The target is a phage protein with this sequence: MAKVKVEKKMNLLELIDWAWKNGVKEKAFYSNIDGGSVYFDMVQTVSVEHSIGKDETFTVEVEEELTEGTKISEMLEIFQDNNGTQWFGDSIEQVKDDFSREFWLKDGDTMTLIWKDGELVGDE

The starting antibody Fv, its heavy (H:) and light (L:) chains each numbered sequentially, is: VH: QVQLVQSGAEVKKPGASVKVSCKASGYTITEYNMNWVRQAPGQGLEWMGLIHRGDGDTNYAQKLQGRVTMTTDTSTSTAYMELRSLRSDDTAVYYCAREYPKSPFDYWGQGTLVTVSS VL: DIQMTQSPSSLSASVGDRVTITCKASQNILIYLGWYQQKPGKAPKRLIYSAKRLDSGVPSRFSGSGSGTEFTLTISNLQPEDFATYYCQQYNSLPSTFGQGTKLEIK

All structures and binding effects here are computed predictions, not experimental findings.

## Variant 1: three loops positions

H:R53Y/L:I31L/L:Y32W likely disfavors complex formation. It trades a charge in CDR-H2 for an aromatic ring, reshapes an aliphatic side chain in CDR-L1 and enlarges its aromatic neighbor. Neither this variant nor the start docks reliably, so contacts cannot explain the loss. The start remains the running best.

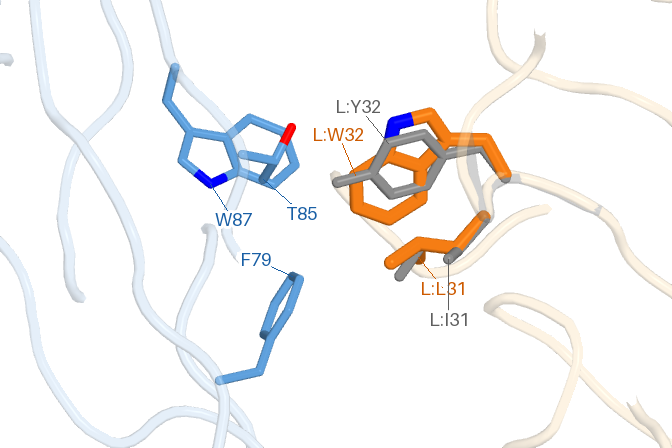
L:Y32W and L:I31L near target F79, T85 and W87, with the old binder laid onto the new pose (old side chains gray, new ones orange, target residues blue). The close-ups each come from a single predicted structure, whose polar contacts are dashed; the discussion ignores those that don't recur across predictions.

## Variant 2: two arginines

In silico, H:R53V/L:R53S should leave affinity about where it was. Removing a positive charge from both CDR-H2 and CDR-L2 leaves the binding mode unresolved, so the tie says little about either position. The start stays.

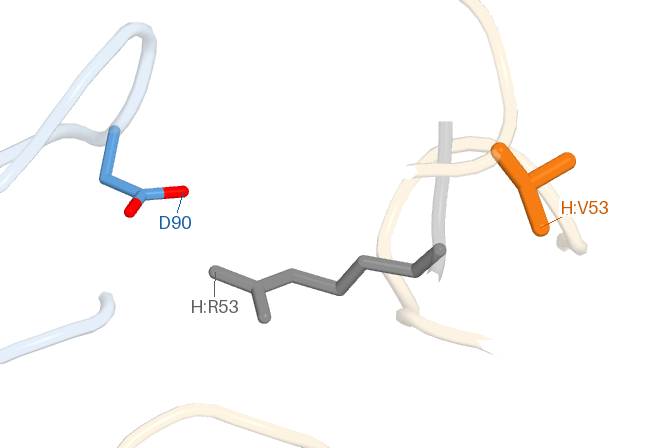
H:R53V shown with target D90.

## Variant 3: proline and aspartate

For H:K102P/L:R53D, the predicted consequence is a loss of binding. CDR-H3 gives up a lysine for a rigid proline, and a charge in CDR-L2 is reversed. Making the binder more negative could be unhelpful against an acidic target, but with no trustworthy docking this is only a guess. Neither substitution is kept.

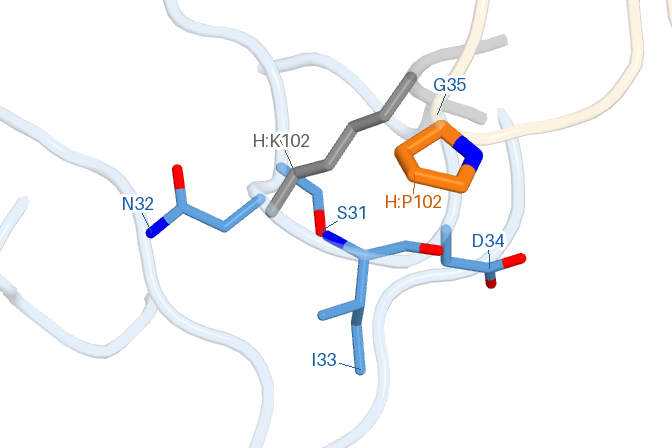
H:K102P beside target S31 through G35, with the old binder laid onto the new pose.

## Variant 4: light-chain positions 31 and 93

L:I31H/L:S93P, applied to the start, yields a much tighter predicted binder. A credible pose appears, with L:H31 of CDR-L1 resting against F79 on a target strand. Histidine's flat ring is a plausible partner for phenylalanine.

L:P93 makes no lasting contact, though proline may help by stiffening CDR-L3. The credit belongs to the pair, and this variant becomes the running best.

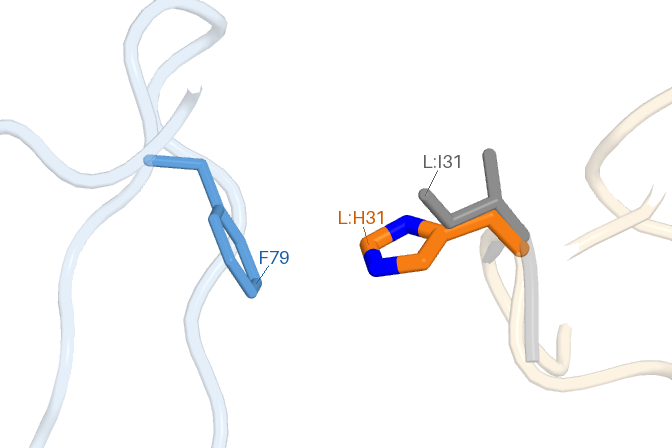
L:I31H and target F79, with the old binder laid onto the new pose.

## Variant 5: two tyrosines

The computed affinity of H:Y100G/L:Y32F comes out far behind the running best. H:Y100 in CDR-H3 had leaned on Q94 in a target helix, while L:Y32 packed against target T85 and W87 and hydrogen-bonded to T85.

Glycine removes the first side chain and loosens the backbone, and phenylalanine drops the hydroxyl from the second. The pose is no longer dependable, and either change could be responsible. Both are discarded.

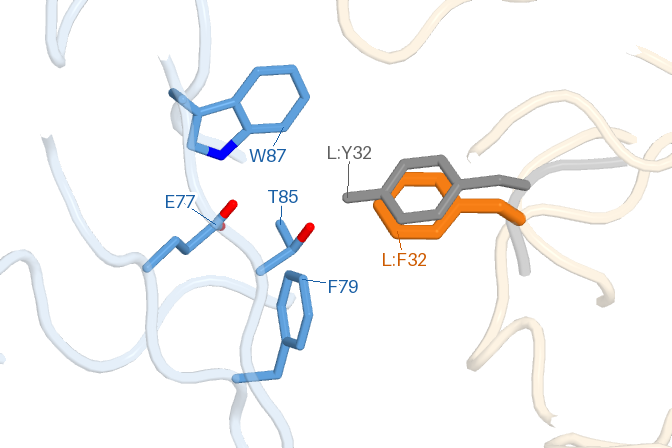
L:Y32F among target E77, F79, T85 and W87.

## Variant 6: arginine and serine

L:H31R/L:P93S likely disfavors complex formation strongly. The ring that met target F79 becomes a long, charged side chain, and position 93 returns to serine. The docking becomes uncertain again.

Arginine therefore cannot stand in for the histidine and proline together, though which of the two is missed more is unknown. The running best keeps both.

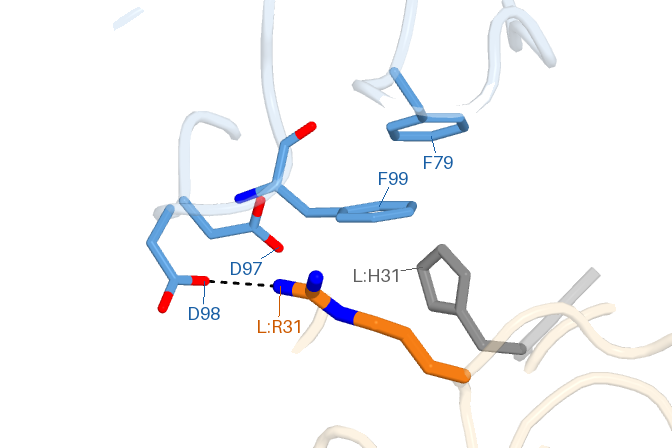
L:H31R with target F79, D97, D98 and F99.

## Variant 7: CDR-L1 and CDR-L2

In silico, L:L30N/L:Y32F/L:R53S should raise affinity. L:L30 lay against target F79 and N83. Asparagine keeps the F79 contact and hydrogen-bonds to the backbone of target G84, something leucine's side chain cannot do. L:F32 gives up tyrosine's hydrogen bond to T85 but packs against F79 as well as T85 and W87, which suits this aromatic patch. Position L:53 has no stable contact before or after.

Nearby residues adjust too. L:H31 reaches target F99, L:N92 hydrogen-bonds to T85, and H:K102 leaves F79 and hydrogen-bonds to target S100. All three substitutions join the running best. L:Y32F is evidently tolerated here, which casts some suspicion on H:Y100G in variant 5.

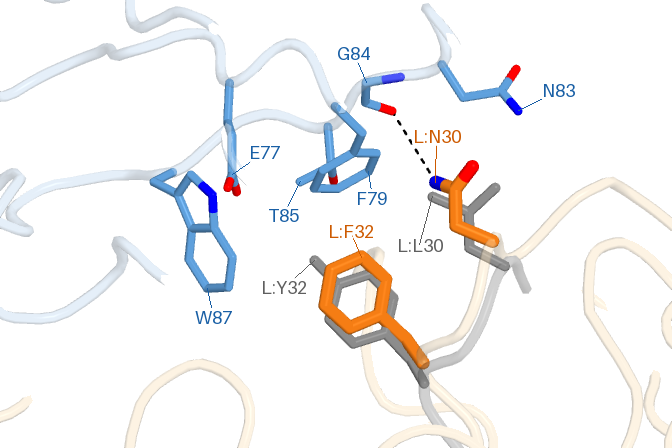
L:Y32F and L:L30N with target E77, F79, N83, G84, T85 and W87.

## Variant 8: leucine and glutamine

The modelled effect of H:R53L/H:P101Q on binding is a large loss. H:R53 had formed a salt bridge with target D90 and a hydrogen bond with Q94, and leucine's side chain can make neither. H:P101 had sat against target W87 and V95, a nonpolar surface that probably suits proline better than a flexible, polar glutamine. No reliable pose survives, and the variant is set aside.

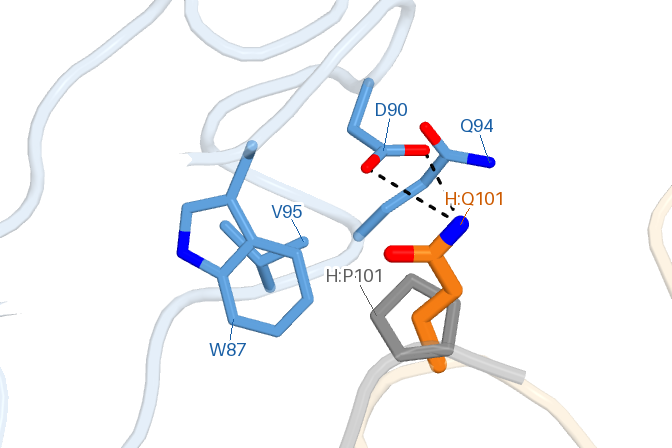
H:P101Q with target W87, D90, Q94 and V95.

## Variant 9: substitutions in both chains

H:H52M/H:P101L/L:N30R yields a far looser predicted binder. H:H52 in CDR-H2 had hydrogen-bonded to target D90 and the F88 backbone while touching G89, a polar role that methionine is poorly equipped to fill. The variant also replaces the proline against W87 and V95 and the asparagine bonded to G84.

With three contact points altered and the docking now uncertain, the blame cannot be divided. The running best stands.

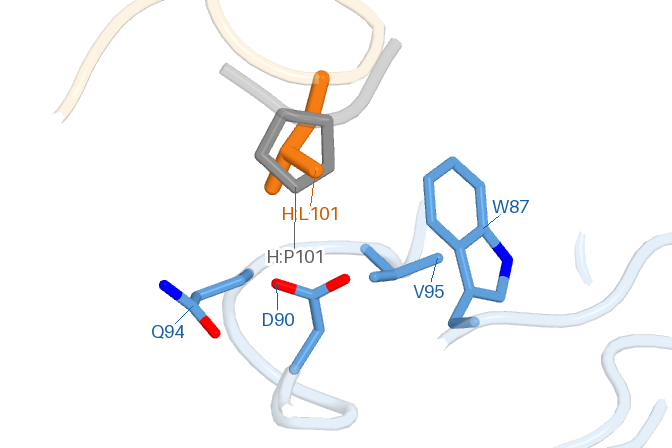
H:P101L alongside target W87, D90, Q94 and V95.

## Variant 10: glycine and isoleucine in CDR-H3

Set against the running best, H:Y100G/H:P101I comes out behind in predicted affinity. Isoleucine touches more of the target than proline did, adding D90 and Q94 to W87 and V95. But glycine loses the tyrosine's contact with Q94, and the unchanged H:H52 lets go of F88, G89 and D90.

One reading is that the reshaped CDR-H3 crowds CDR-H2 off its site, so extra packing at one position is paid for at another. The pair is not kept.

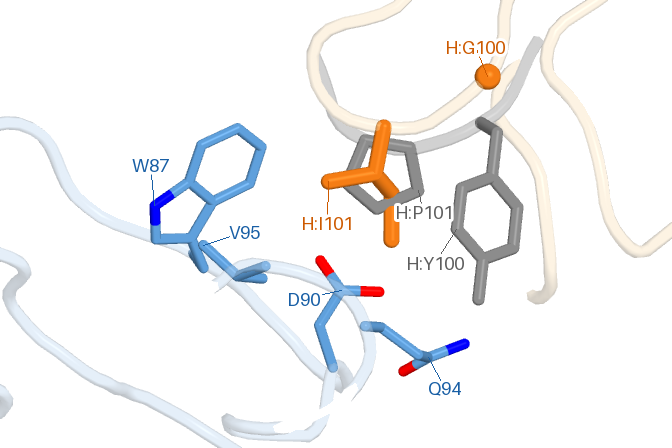
H:P101I and H:Y100G with target W87, D90, Q94 and V95.

## Variant 11: glutamine, tyrosine and methionine

H:R53Q/L:N28Y/L:F32M likely disfavors complex formation. L:Y28 hydrogen-bonds to target D81 and packs against N83, which asparagine only grazed. L:M32 holds on to F79 and W87 but loses T85.

Meanwhile, the shorter, neutral H:Q53 keeps neither of arginine's bonds to D90 and Q94, and H:H52 loses its contacts too. The gains in CDR-L1 seem too small to offset CDR-H2 coming loose, and the running best is unchanged.

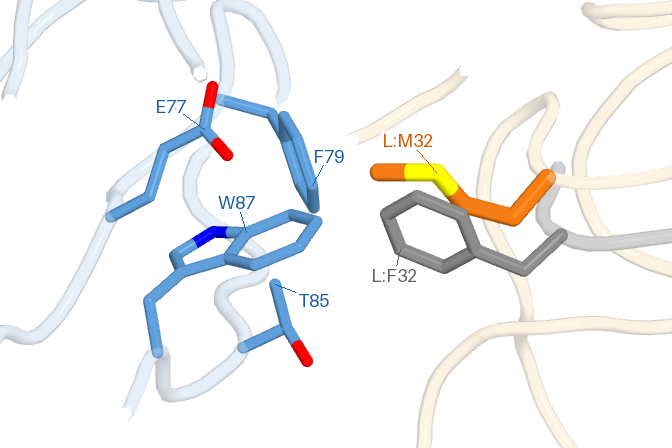
L:F32M with target E77, F79, T85 and W87.

## Variant 12: CDR-H3 and CDR-L1

In silico, H:Y100N/H:P101V/L:F32P should lower affinity sharply. It removes the tyrosine on target Q94, the proline on W87 and V95, and the phenylalanine spanning F79, T85 and W87. Proline at L:32 offers far less surface and may also distort the loop. The variant has no convincing pose, plausibly because both chains lose packing at once, and it is dropped.

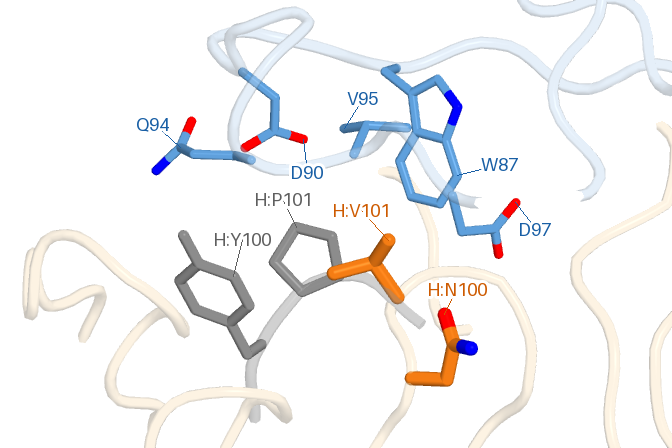
H:P101V and H:Y100N with target W87, D90, Q94, V95 and D97.

## Variant 13: moving a negative charge

For H:D55N/H:Y100E/H:P101I, the computed result is a large loss of binding. Position H:55 makes no persistent contact in either form. H:I101 again spreads across target W87, D90, Q94 and V95, while H:E100 fails to keep the Q94 contact. H:H52 loses its hydrogen bond to D90, and H:R53 loses its bond to Q94.

The setback exceeds that of variant 10, perhaps because glutamate is unwelcome near an acidic surface, although H:D55N could contribute. None of the three is carried forward.

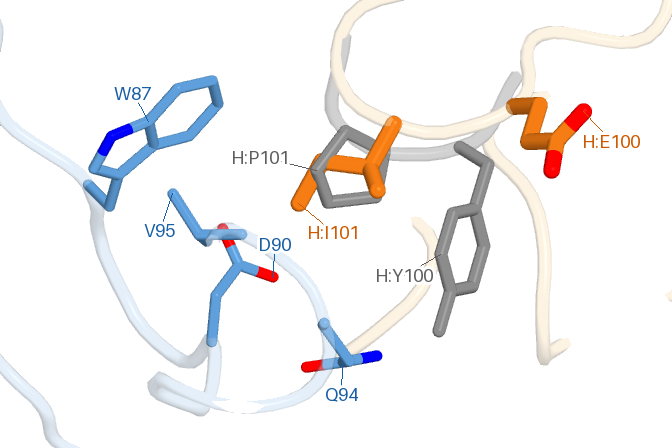
H:P101I and H:Y100E with target W87, D90, Q94 and V95.

## Variant 14: an aliphatic pair

H:Y100I/H:P101L, applied to the running best, yields a much looser binder in the prediction. Leucine covers target W87, D90, Q94 and V95, but isoleucine does not take over tyrosine's contact with Q94. Once more, H:H52 detaches from F88, G89 and D90.

Hydrophobic bulk alone appears insufficient here. The original tyrosine and proline may give CDR-H3 a shape that leaves room for CDR-H2, and both stay.

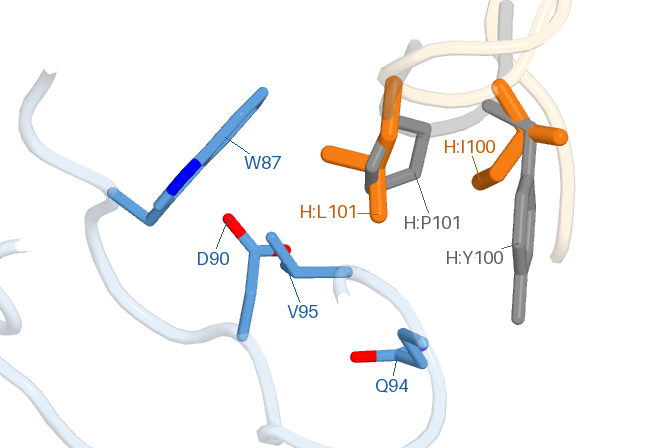
H:P101L and H:Y100I with target W87, D90, Q94 and V95.

## Variant 15: CDR-H2 and CDR-L3

The predicted affinity of H:G54N/L:P95S comes out ahead of the running best. H:G54 only brushed target K71. Asparagine packs against that lysine and hydrogen-bonds to Q94 and the G89 backbone, extending the polar network while H:H52 and H:R53 keep their bonds.

Position L:95 has no lasting contact either way, but L:P93 now meets target W87 and L:L94 meets F88, while L:N92 loses its bond to T85. Serine may let CDR-L3 settle differently, so both substitutions could matter. Both are kept.

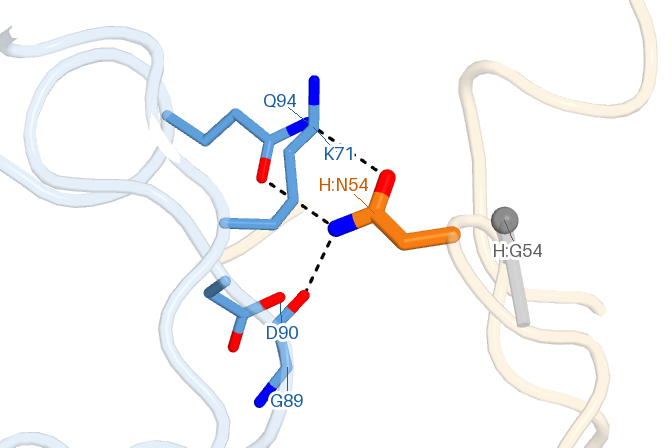
H:G54N with target K71, G89, D90 and Q94.

## What the predictions favor

Variant 15 is the best design overall, carrying H:G54N and L:L30N/L:I31H/L:Y32F/L:R53S/L:S93P/L:P95S. It is predicted to bind far better than the start, with moderate confidence in the modelled interface.

Its sequence is: VH: QVQLVQSGAEVKKPGASVKVSCKASGYTITEYNMNWVRQAPGQGLEWMGLIHRNDGDTNYAQKLQGRVTMTTDTSTSTAYMELRSLRSDDTAVYYCAREYPKSPFDYWGQGTLVTVSS VL: DIQMTQSPSSLSASVGDRVTITCKASQNINHFLGWYQQKPGKAPKRLIYSAKSLDSGVPSRFSGSGSGTEFTLTISNLQPEDFATYYCQQYNPLSSTFGQGTKLEIK

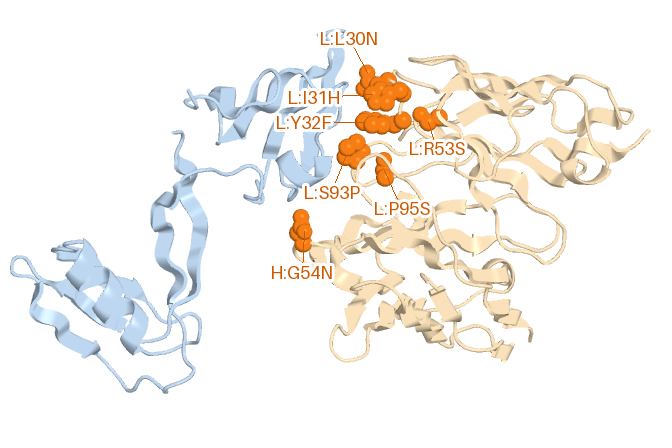
The whole final complex, with the target pale blue, the binder pale orange and side chains that differ from the start as orange spheres.

Substitutions always came in groups, so the preference at any one position is an inference. On the target's aromatic strands, the predictions favor rings: L:H31 against F79 and neighboring F99, and L:F32 against F79 and T85. A small amide at L:30 bonds to the G84 backbone, while nonpolar L:P93 and L:L94 cover W87 and F88.

Around target G89, D90 and Q94, the preference is for hydrogen bonds and positive charge, supplied by H:H52, H:R53 and H:N54. In CDR-H3, H:Y100 rests on Q94 and compact H:P101 fits against W87, Q94 and V95. H:K102 forms salt bridges with target E77 and D97, packs along W87 and V95, and hydrogen-bonds to S100 and the V95 backbone.

The predictions argue against replacing H:Y100 and H:P101, removing the charge at H:R53 once it engages D90, or giving up the rings at L:31 and L:32. Above all, they disfavor extra packing in one loop that comes at the cost of CDR-H2's hydrogen bonds to the target.